Engineer: The target is urease subunit gamma, and the binder is a nanobody, with each chain numbered sequentially.

Target sequence: MRLTPSDQEKLLLSVAGMVARDRLARGVRLNHPEAVALLATWVLERARDGDASVEQLMDDGRRVLTREQLMDGIPELLDEVQVEATFPDGRKLVTLHHPVA

Starting nanobody: QVQLVESGGGLVQAGGSLRLSCAASGFTVSSEAMAWYRQAPGKEREWVAAINQILSETKYADSVKGRFTISRDNAKNTVYLQMNSLKPEDTAVYYCYVLVYENYWGQGTQVTVSA

A model of the two together, with the target as the first chain:
């Protein structure tokens, strides 16, 4: 079975997010792509749940990952993470600014 | 609200067994990767065991492999840590962990293994 490029990207992101959460639960510090995937999928899940605004997700996103959960240097590489997510009332851009302090 | 409540800790002689429970509310344990950590006095908190949402795969720290087993009961929304062949170095406060909307830790349950 062949997927469209868009379907392939969504599948890859979903799998990467699941892997990142599994590694995090096992106490493995995340690299850059794993951290991005975790944050992006977190936004997507929260948007689909529909109980938070864009502004709330931008604020909450700063409490998802800690420095100790990431490999050295990764917090500084996570300057911004942008995700277009589907909310109950439409598609919106969520930008996490400096999601790790 | 997400909550994790650990229980089952206590005092046990070396070679003995305990089963810890982590009762969860506010989310479904089968949908999340969950873990046990422990912290001995004066030490950093360390990972012990995890069970993931992907086919319920389990992983263990080398120090506990073959002695500890993590499992879950979805009907009770509870995660367990069966600890066998306990050693004095297993003495610690044991914490249940999950990441849902943010990081959640239980209050911890004390395990003390006497020689």

Analyst: Every structure and binding outcome here comes from computation, not from experiment.

Engineer: What happens with I54T in the binder's CDR2 and E102D in its CDR3?

Analyst: The pair is computed to be strongly unfavorable, and the variant cannot be placed reliably on the target. I54 rests against the target's M18, while E102 only grazes its R63. A smaller, polar threonine may give up hydrophobic contact, but the two effects can't be separated.

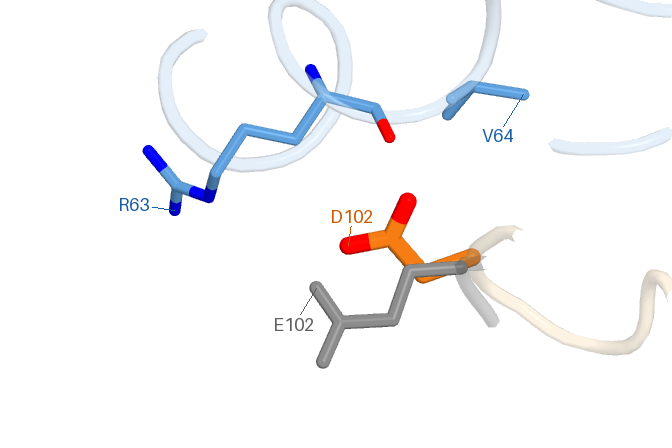
E102D beside the target's R63 and V64, with the old side chain gray, the new one orange and target residues blue. Dashes in these pictures mark polar contacts in a single prediction; the discussion ignores those that don't recur across predictions.

Engineer: How about L99I and Y101W, both in CDR3?

Analyst: This variant is expected to be a much weaker binder, with no trustworthy binding geometry. In the starting design, L99 lies against the target's L38 and V64, and its backbone hydrogen-bonds to R21. Y101 leans on the target's R46 and bonds to D49 and, through its backbone, W42. Isoleucine branches closer to the backbone and tryptophan is bulkier, so either might fit poorly.

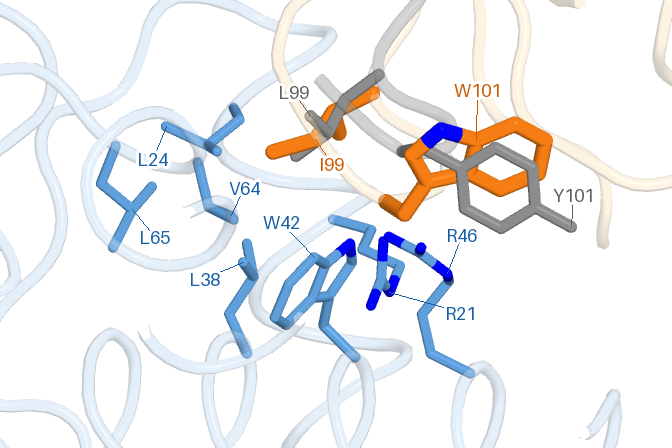
L99I and Y101W among the target's R21, L38, W42, R46 and V64.

Engineer: And two aspartates, E32D in CDR1 and I54D in CDR2?

Analyst: They are computed to be highly unfavorable, leaving the binding mode uncertain. E32 only brushes the target's R21. I54D puts a charge where a hydrophobic side chain meets the target's M18, a plausible cost, though it isn't tested alone.

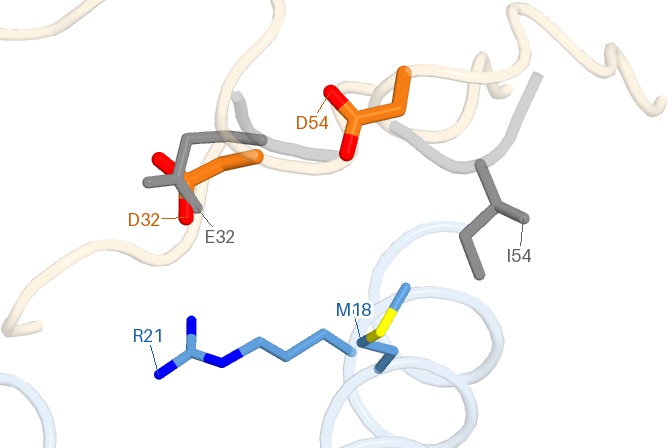
I54D and E32D near the target's M18 and R21, overlaid on the earlier design's pose.

Engineer: What do N52L and Q53I do in CDR2?

Analyst: They give what is expected to be a much stronger binder, now the best design so far. L52 gives up asparagine's hydrogen bond to the target's D22 but lies against both D22 and R26. Where Q53 hardly reaches the target's M18, I53 settles against M18, R21 and D22, with a backbone hydrogen bond to D22. The binder's I54 also gains contact with V19 and a backbone bond to D22, though Y37 and Y97 lose contacts. Closer packing along this target helix probably explains the pair's gain.

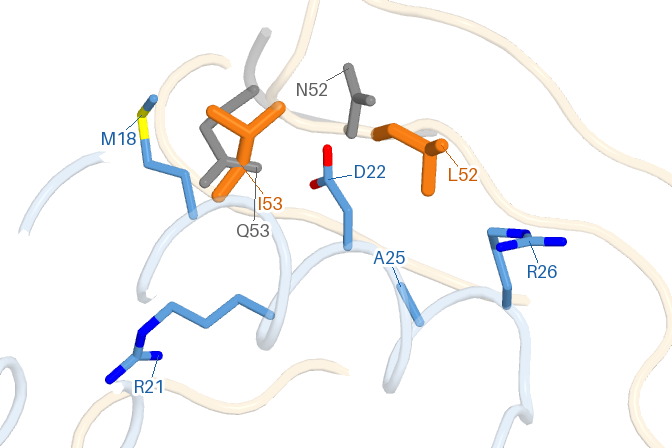
N52L and Q53I against the target's M18, R21, D22 and R26.

Engineer: From there, what about L52M with N103Y in CDR3?

Analyst: A much weaker binder is expected, and no dependable complex emerges. N103 hydrogen-bonds to the target's Q69 and the backbone of V64, an arrangement a large tyrosine is unlikely to reproduce. The more flexible methionine may also sit less well against the target's D22 and R26.

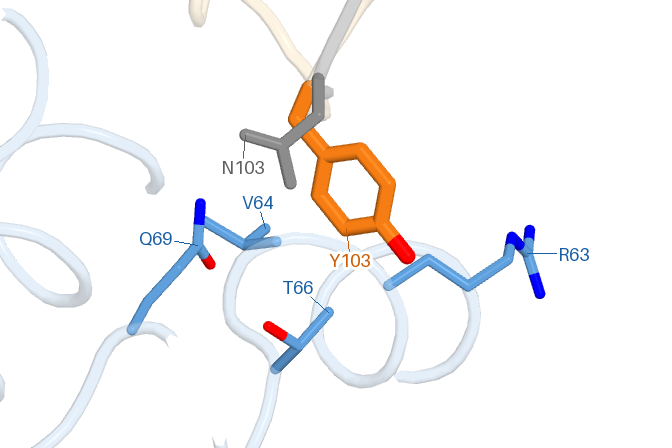
N103Y near the target's R63, V64, T66 and Q69.

Engineer: What does L52E do alone?

Analyst: It is computed to be favorable, and this becomes the best design so far. Glutamate keeps leucine's contact with the target's D22 and adds a salt bridge to R26. That bridge seems to outweigh two like-charge encounters, the binder's E52 near D22 and its K59 near R26.

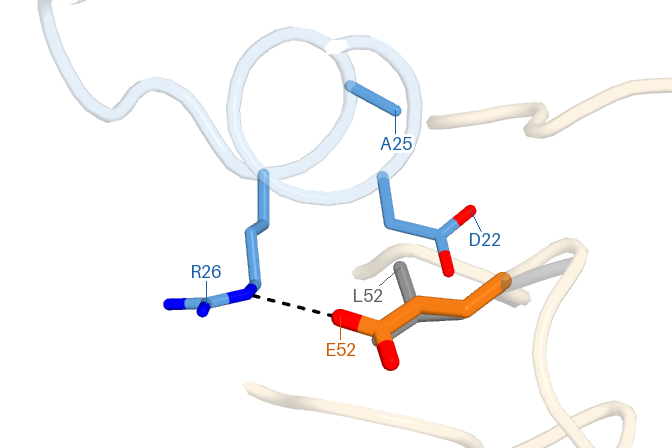
L52E beside the target's D22, A25 and R26.

Engineer: Now A35K in CDR1, together with L99F?

Analyst: The combination is computed to be very unfavorable, with no reliable placement. The binder's small A35 sits against the target's A25, probably leaving little room for a long, charged lysine. Phenylalanine also adds bulk near the target's L38, so the cause remains open.

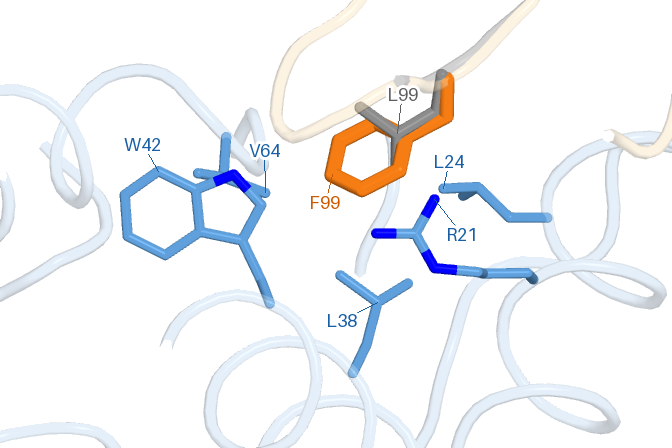
L99F among the target's R21, L24, L38, W42 and V64, overlaid on the earlier design's pose.

Engineer: What about I53V, which removes a single carbon?

Analyst: It is expected to make a far weaker binder. Valine keeps the backbone hydrogen bond to the target's D22 but loses isoleucine's packing against M18, R21 and D22. A new contact between the binder's A33 and D22 doesn't compensate. As a lone swap, it suggests that side-chain reach matters greatly here.

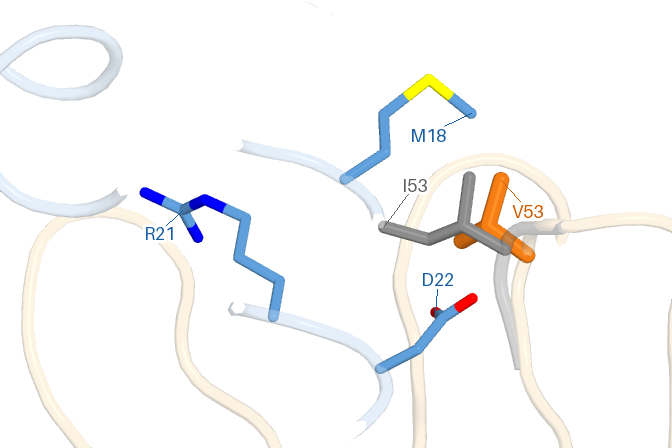
I53V facing the target's M18, R21 and D22.

Engineer: How do Y101K and E102Y fare in CDR3?

Analyst: Together they are computed to be favorable, giving the best design so far. K101 keeps tyrosine's backbone bond to the target's W42 and its contact with R46, and adds a salt bridge to D60. Where E102 only skims the target's R63, Y102 lies against both D60 and R63 and hydrogen-bonds to them. Meanwhile the binder's L99 trades contact with V64 for packing against R21. Both new residues engage D60, so the gain may be shared.

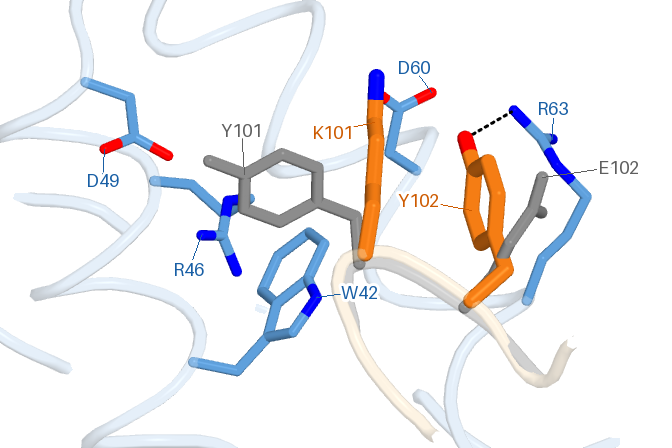
Y101K and E102Y with the target's W42, R46, D49, D60 and R63.

Engineer: Suppose that design takes E52L and Y102R.

Analyst: Then it is expected to be a weaker binder. Leucine still touches the target's D22 and R26 but cannot form the salt bridge. R102 loses tyrosine's bonds and packing, barely reaching the target's R63, which shares its charge. The binder's framework Y37 also loses its bonds to the target backbone at L24, A25 and G27.

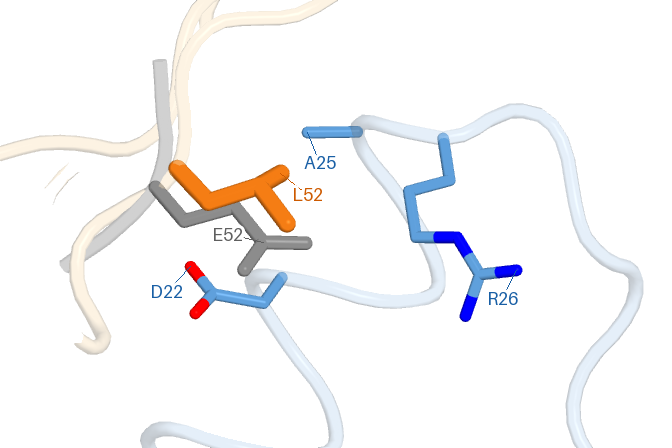
E52L next to the target's D22, A25 and R26.

Engineer: What about E52A and I54Y in CDR2?

Analyst: That pairing is computed to be severely unfavorable, and its position on the target is unresolved. Alanine cannot bridge to the target's R26, and tyrosine puts a broad ring where I54 fits against M18 and V19. Either could contribute.

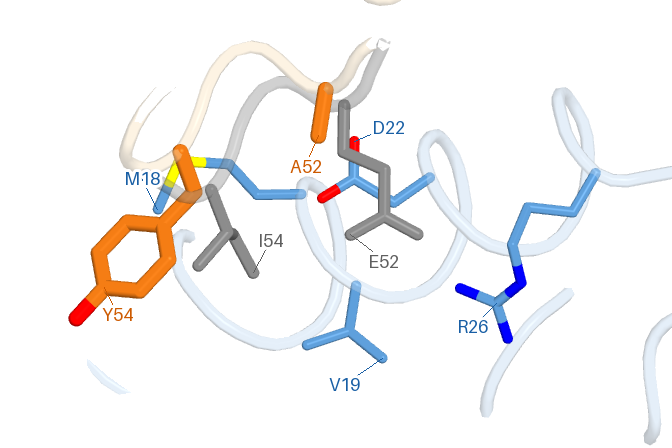
I54Y and E52A near the target's M18, V19, D22 and R26, overlaid on the earlier design's pose.

Engineer: And L99F with Y102M?

Analyst: The expectation is a weaker binder. F99 touches more of the target, adding L24 and V64 to R21 and L38, but loses leucine's backbone bond to R21. M102 makes no lasting contact, and the binder's K101 shifts its salt bridge from the target's D60 to D49. The extra hydrophobic contact apparently doesn't cover these losses.

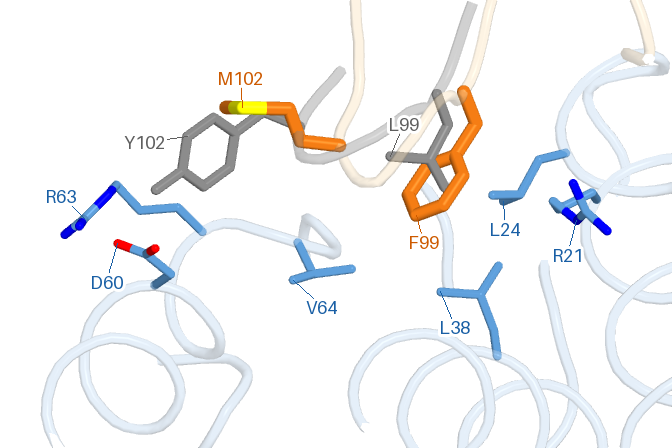
L99F and Y102M with the target's R21, L24, L38, D60, R63 and V64.

Engineer: What does N103L do by itself?

Analyst: This swap is computed to be unfavorable. Leucine is close to asparagine in size but has no amide, so the hydrogen bonds to the target's Q69 and V64 backbone disappear. The binder's Y97 loses its bond to Q69 too. Polarity appears to matter at this position.

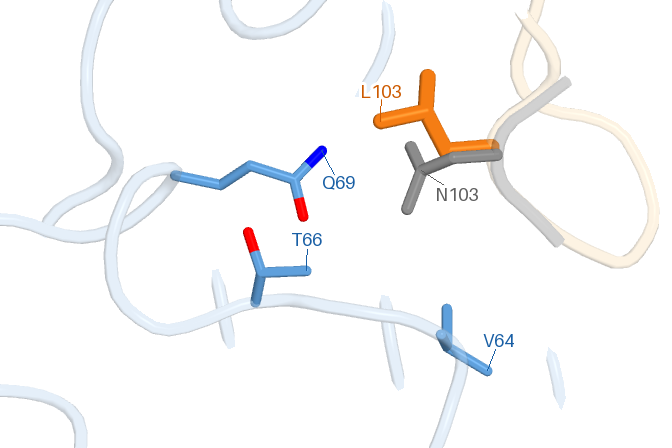
N103L beside the target's V64, T66 and Q69.

Engineer: How about I53A with K101Y?

Analyst: That variant is expected to be a far weaker binder, with no convincing docked arrangement. Alanine is even shorter than valine, so it probably forfeits I53's contact with the target's M18 and R21. Tyrosine serves at 101 in earlier designs, but cannot make lysine's salt bridge to the target's D60.

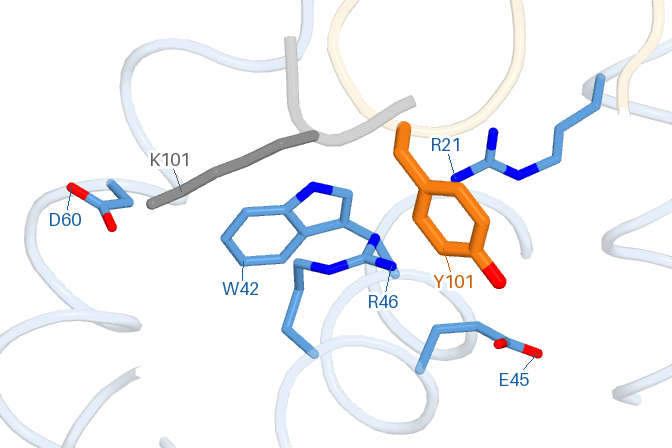
K101Y near the target's W42, E45, R46 and D60, overlaid on the earlier design's pose.

Engineer: And E52D with Y102K?

Analyst: These swaps are computed to be strongly unfavorable. Aspartate stays near the like-charged D22 of the target but loses the bridge to R26, presumably because it is too short. K102 only grazes the target's R63 and makes none of tyrosine's bonds, while the binder's K101 loses its hold on D60.

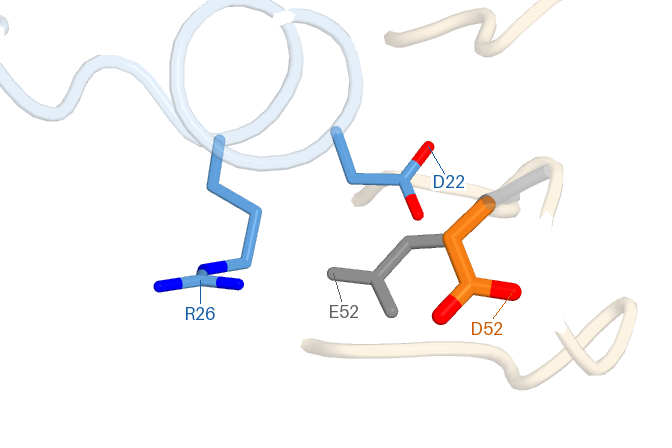
E52D with the target's D22 and R26.

Engineer: What is the result of I54Y on its own?

Analyst: It is expected to be a weaker binder. The backbone bond to the target's D22 survives, but the contacts with M18 and V19 go, suggesting the ring fits that patch poorly. The drop is smaller than with E52A alongside, which implies that the alanine adds its own cost.

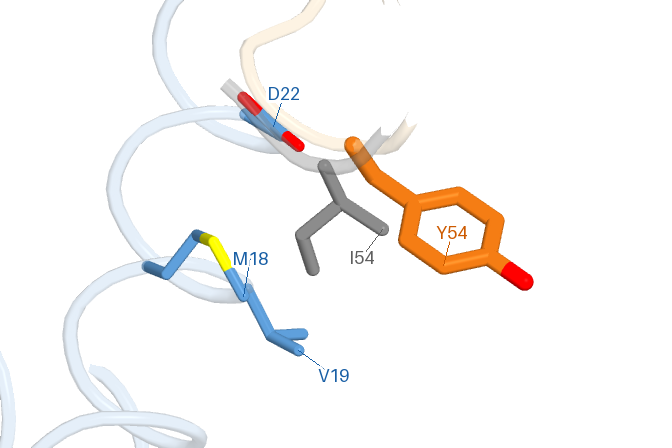
I54Y near the target's M18, V19 and D22.

Engineer: What about A33T in CDR1 with L99E?

Analyst: The two are computed to be highly unfavorable, and no credible complex is predicted. A33 lightly touches the target's R21, D22 and A25, so threonine may crowd them. Glutamate might suit the target's R21, but it also brings a charge next to hydrophobic L38.

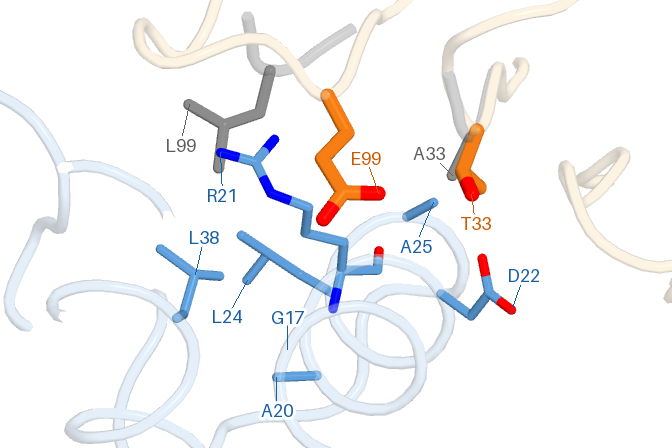
L99E and A33T among the target's R21, D22, L24, A25 and L38, overlaid on the earlier design's pose.

Engineer: And L99Y with Y102D?

Analyst: Here a much weaker binder is expected. Like phenylalanine, Y99 reaches the target's L24 and V64 but loses the backbone bond to R21. D102 scarcely touches the target's R63 despite the opposite charge. The binder's K101 again leaves D60 for D49, and its Y97 loses the bond to Q69.

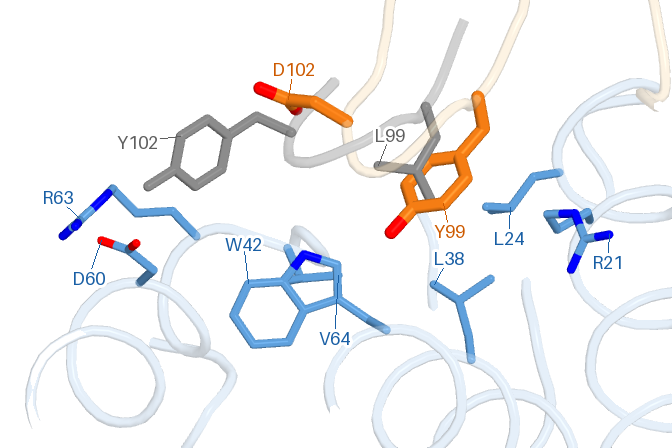
L99Y and Y102D with the target's R21, L24, L38, D60, R63 and V64.

Engineer: How do E52D and N103H fare together?

Analyst: They are computed to be very unfavorable, without a dependable pose. Aspartate probably falls short of the target's R26 again. Histidine can hydrogen-bond, but its ring may not match asparagine's geometry toward the target's V64 and Q69.

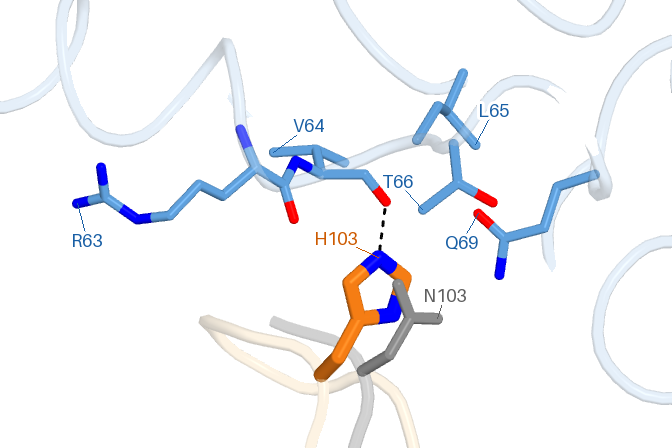
N103H near the target's R63, V64, T66 and Q69.

Engineer: Which design comes out best overall?

Analyst: The one carrying N52E, Q53I, Y101K and E102Y. It has a confidently modelled interface and is expected to be a much stronger binder than the start.

Final sequence: QVQLVESGGGLVQAGGSLRLSCAASGFTVSSEAMAWYRQAPGKEREWVAAIEIILSETKYADSVKGRFTISRDNAKNTVYLQMNSLKPEDTAVYYCYVLVKYNYWGQGTQVTVSA

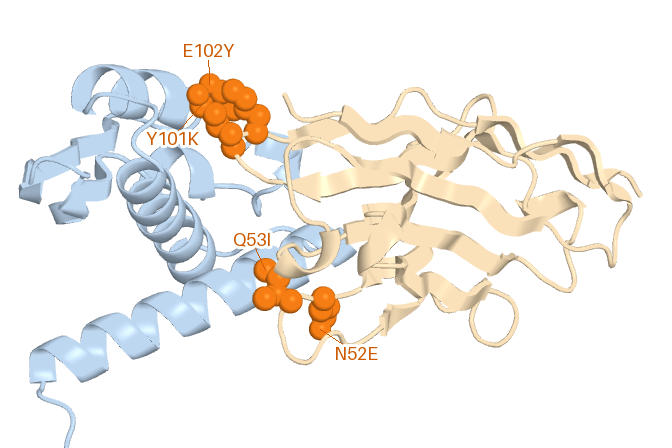
The whole final complex, with the target pale blue, the binder pale orange and side chains that differ from the start as orange spheres.

Engineer: So what does this target want from a binder?

Analyst: In CDR2, the predictions favor isoleucines at 53 and 54 against the target's M18, V19 and R21, and a glutamate at 52 long enough to reach R26. In CDR3, they favor lysine at 101 and tyrosine at 102 around the target's D60 and R63, and asparagine at 103 for Q69 and the V64 backbone. Between them, the binder's A35, Y37, W47, A50 and Y97 hold the target's stretch from L24 to G27.

The predictions disfavor shortening 53, a ring at 54 and a hydrophobic residue at 103. They also lean toward keeping L99 against the target's R21 and L38, Y102 intact, and small residues at 33 and 35, while avoiding aspartate at 52. That advice is less certain, because those replacements always come with a second swap.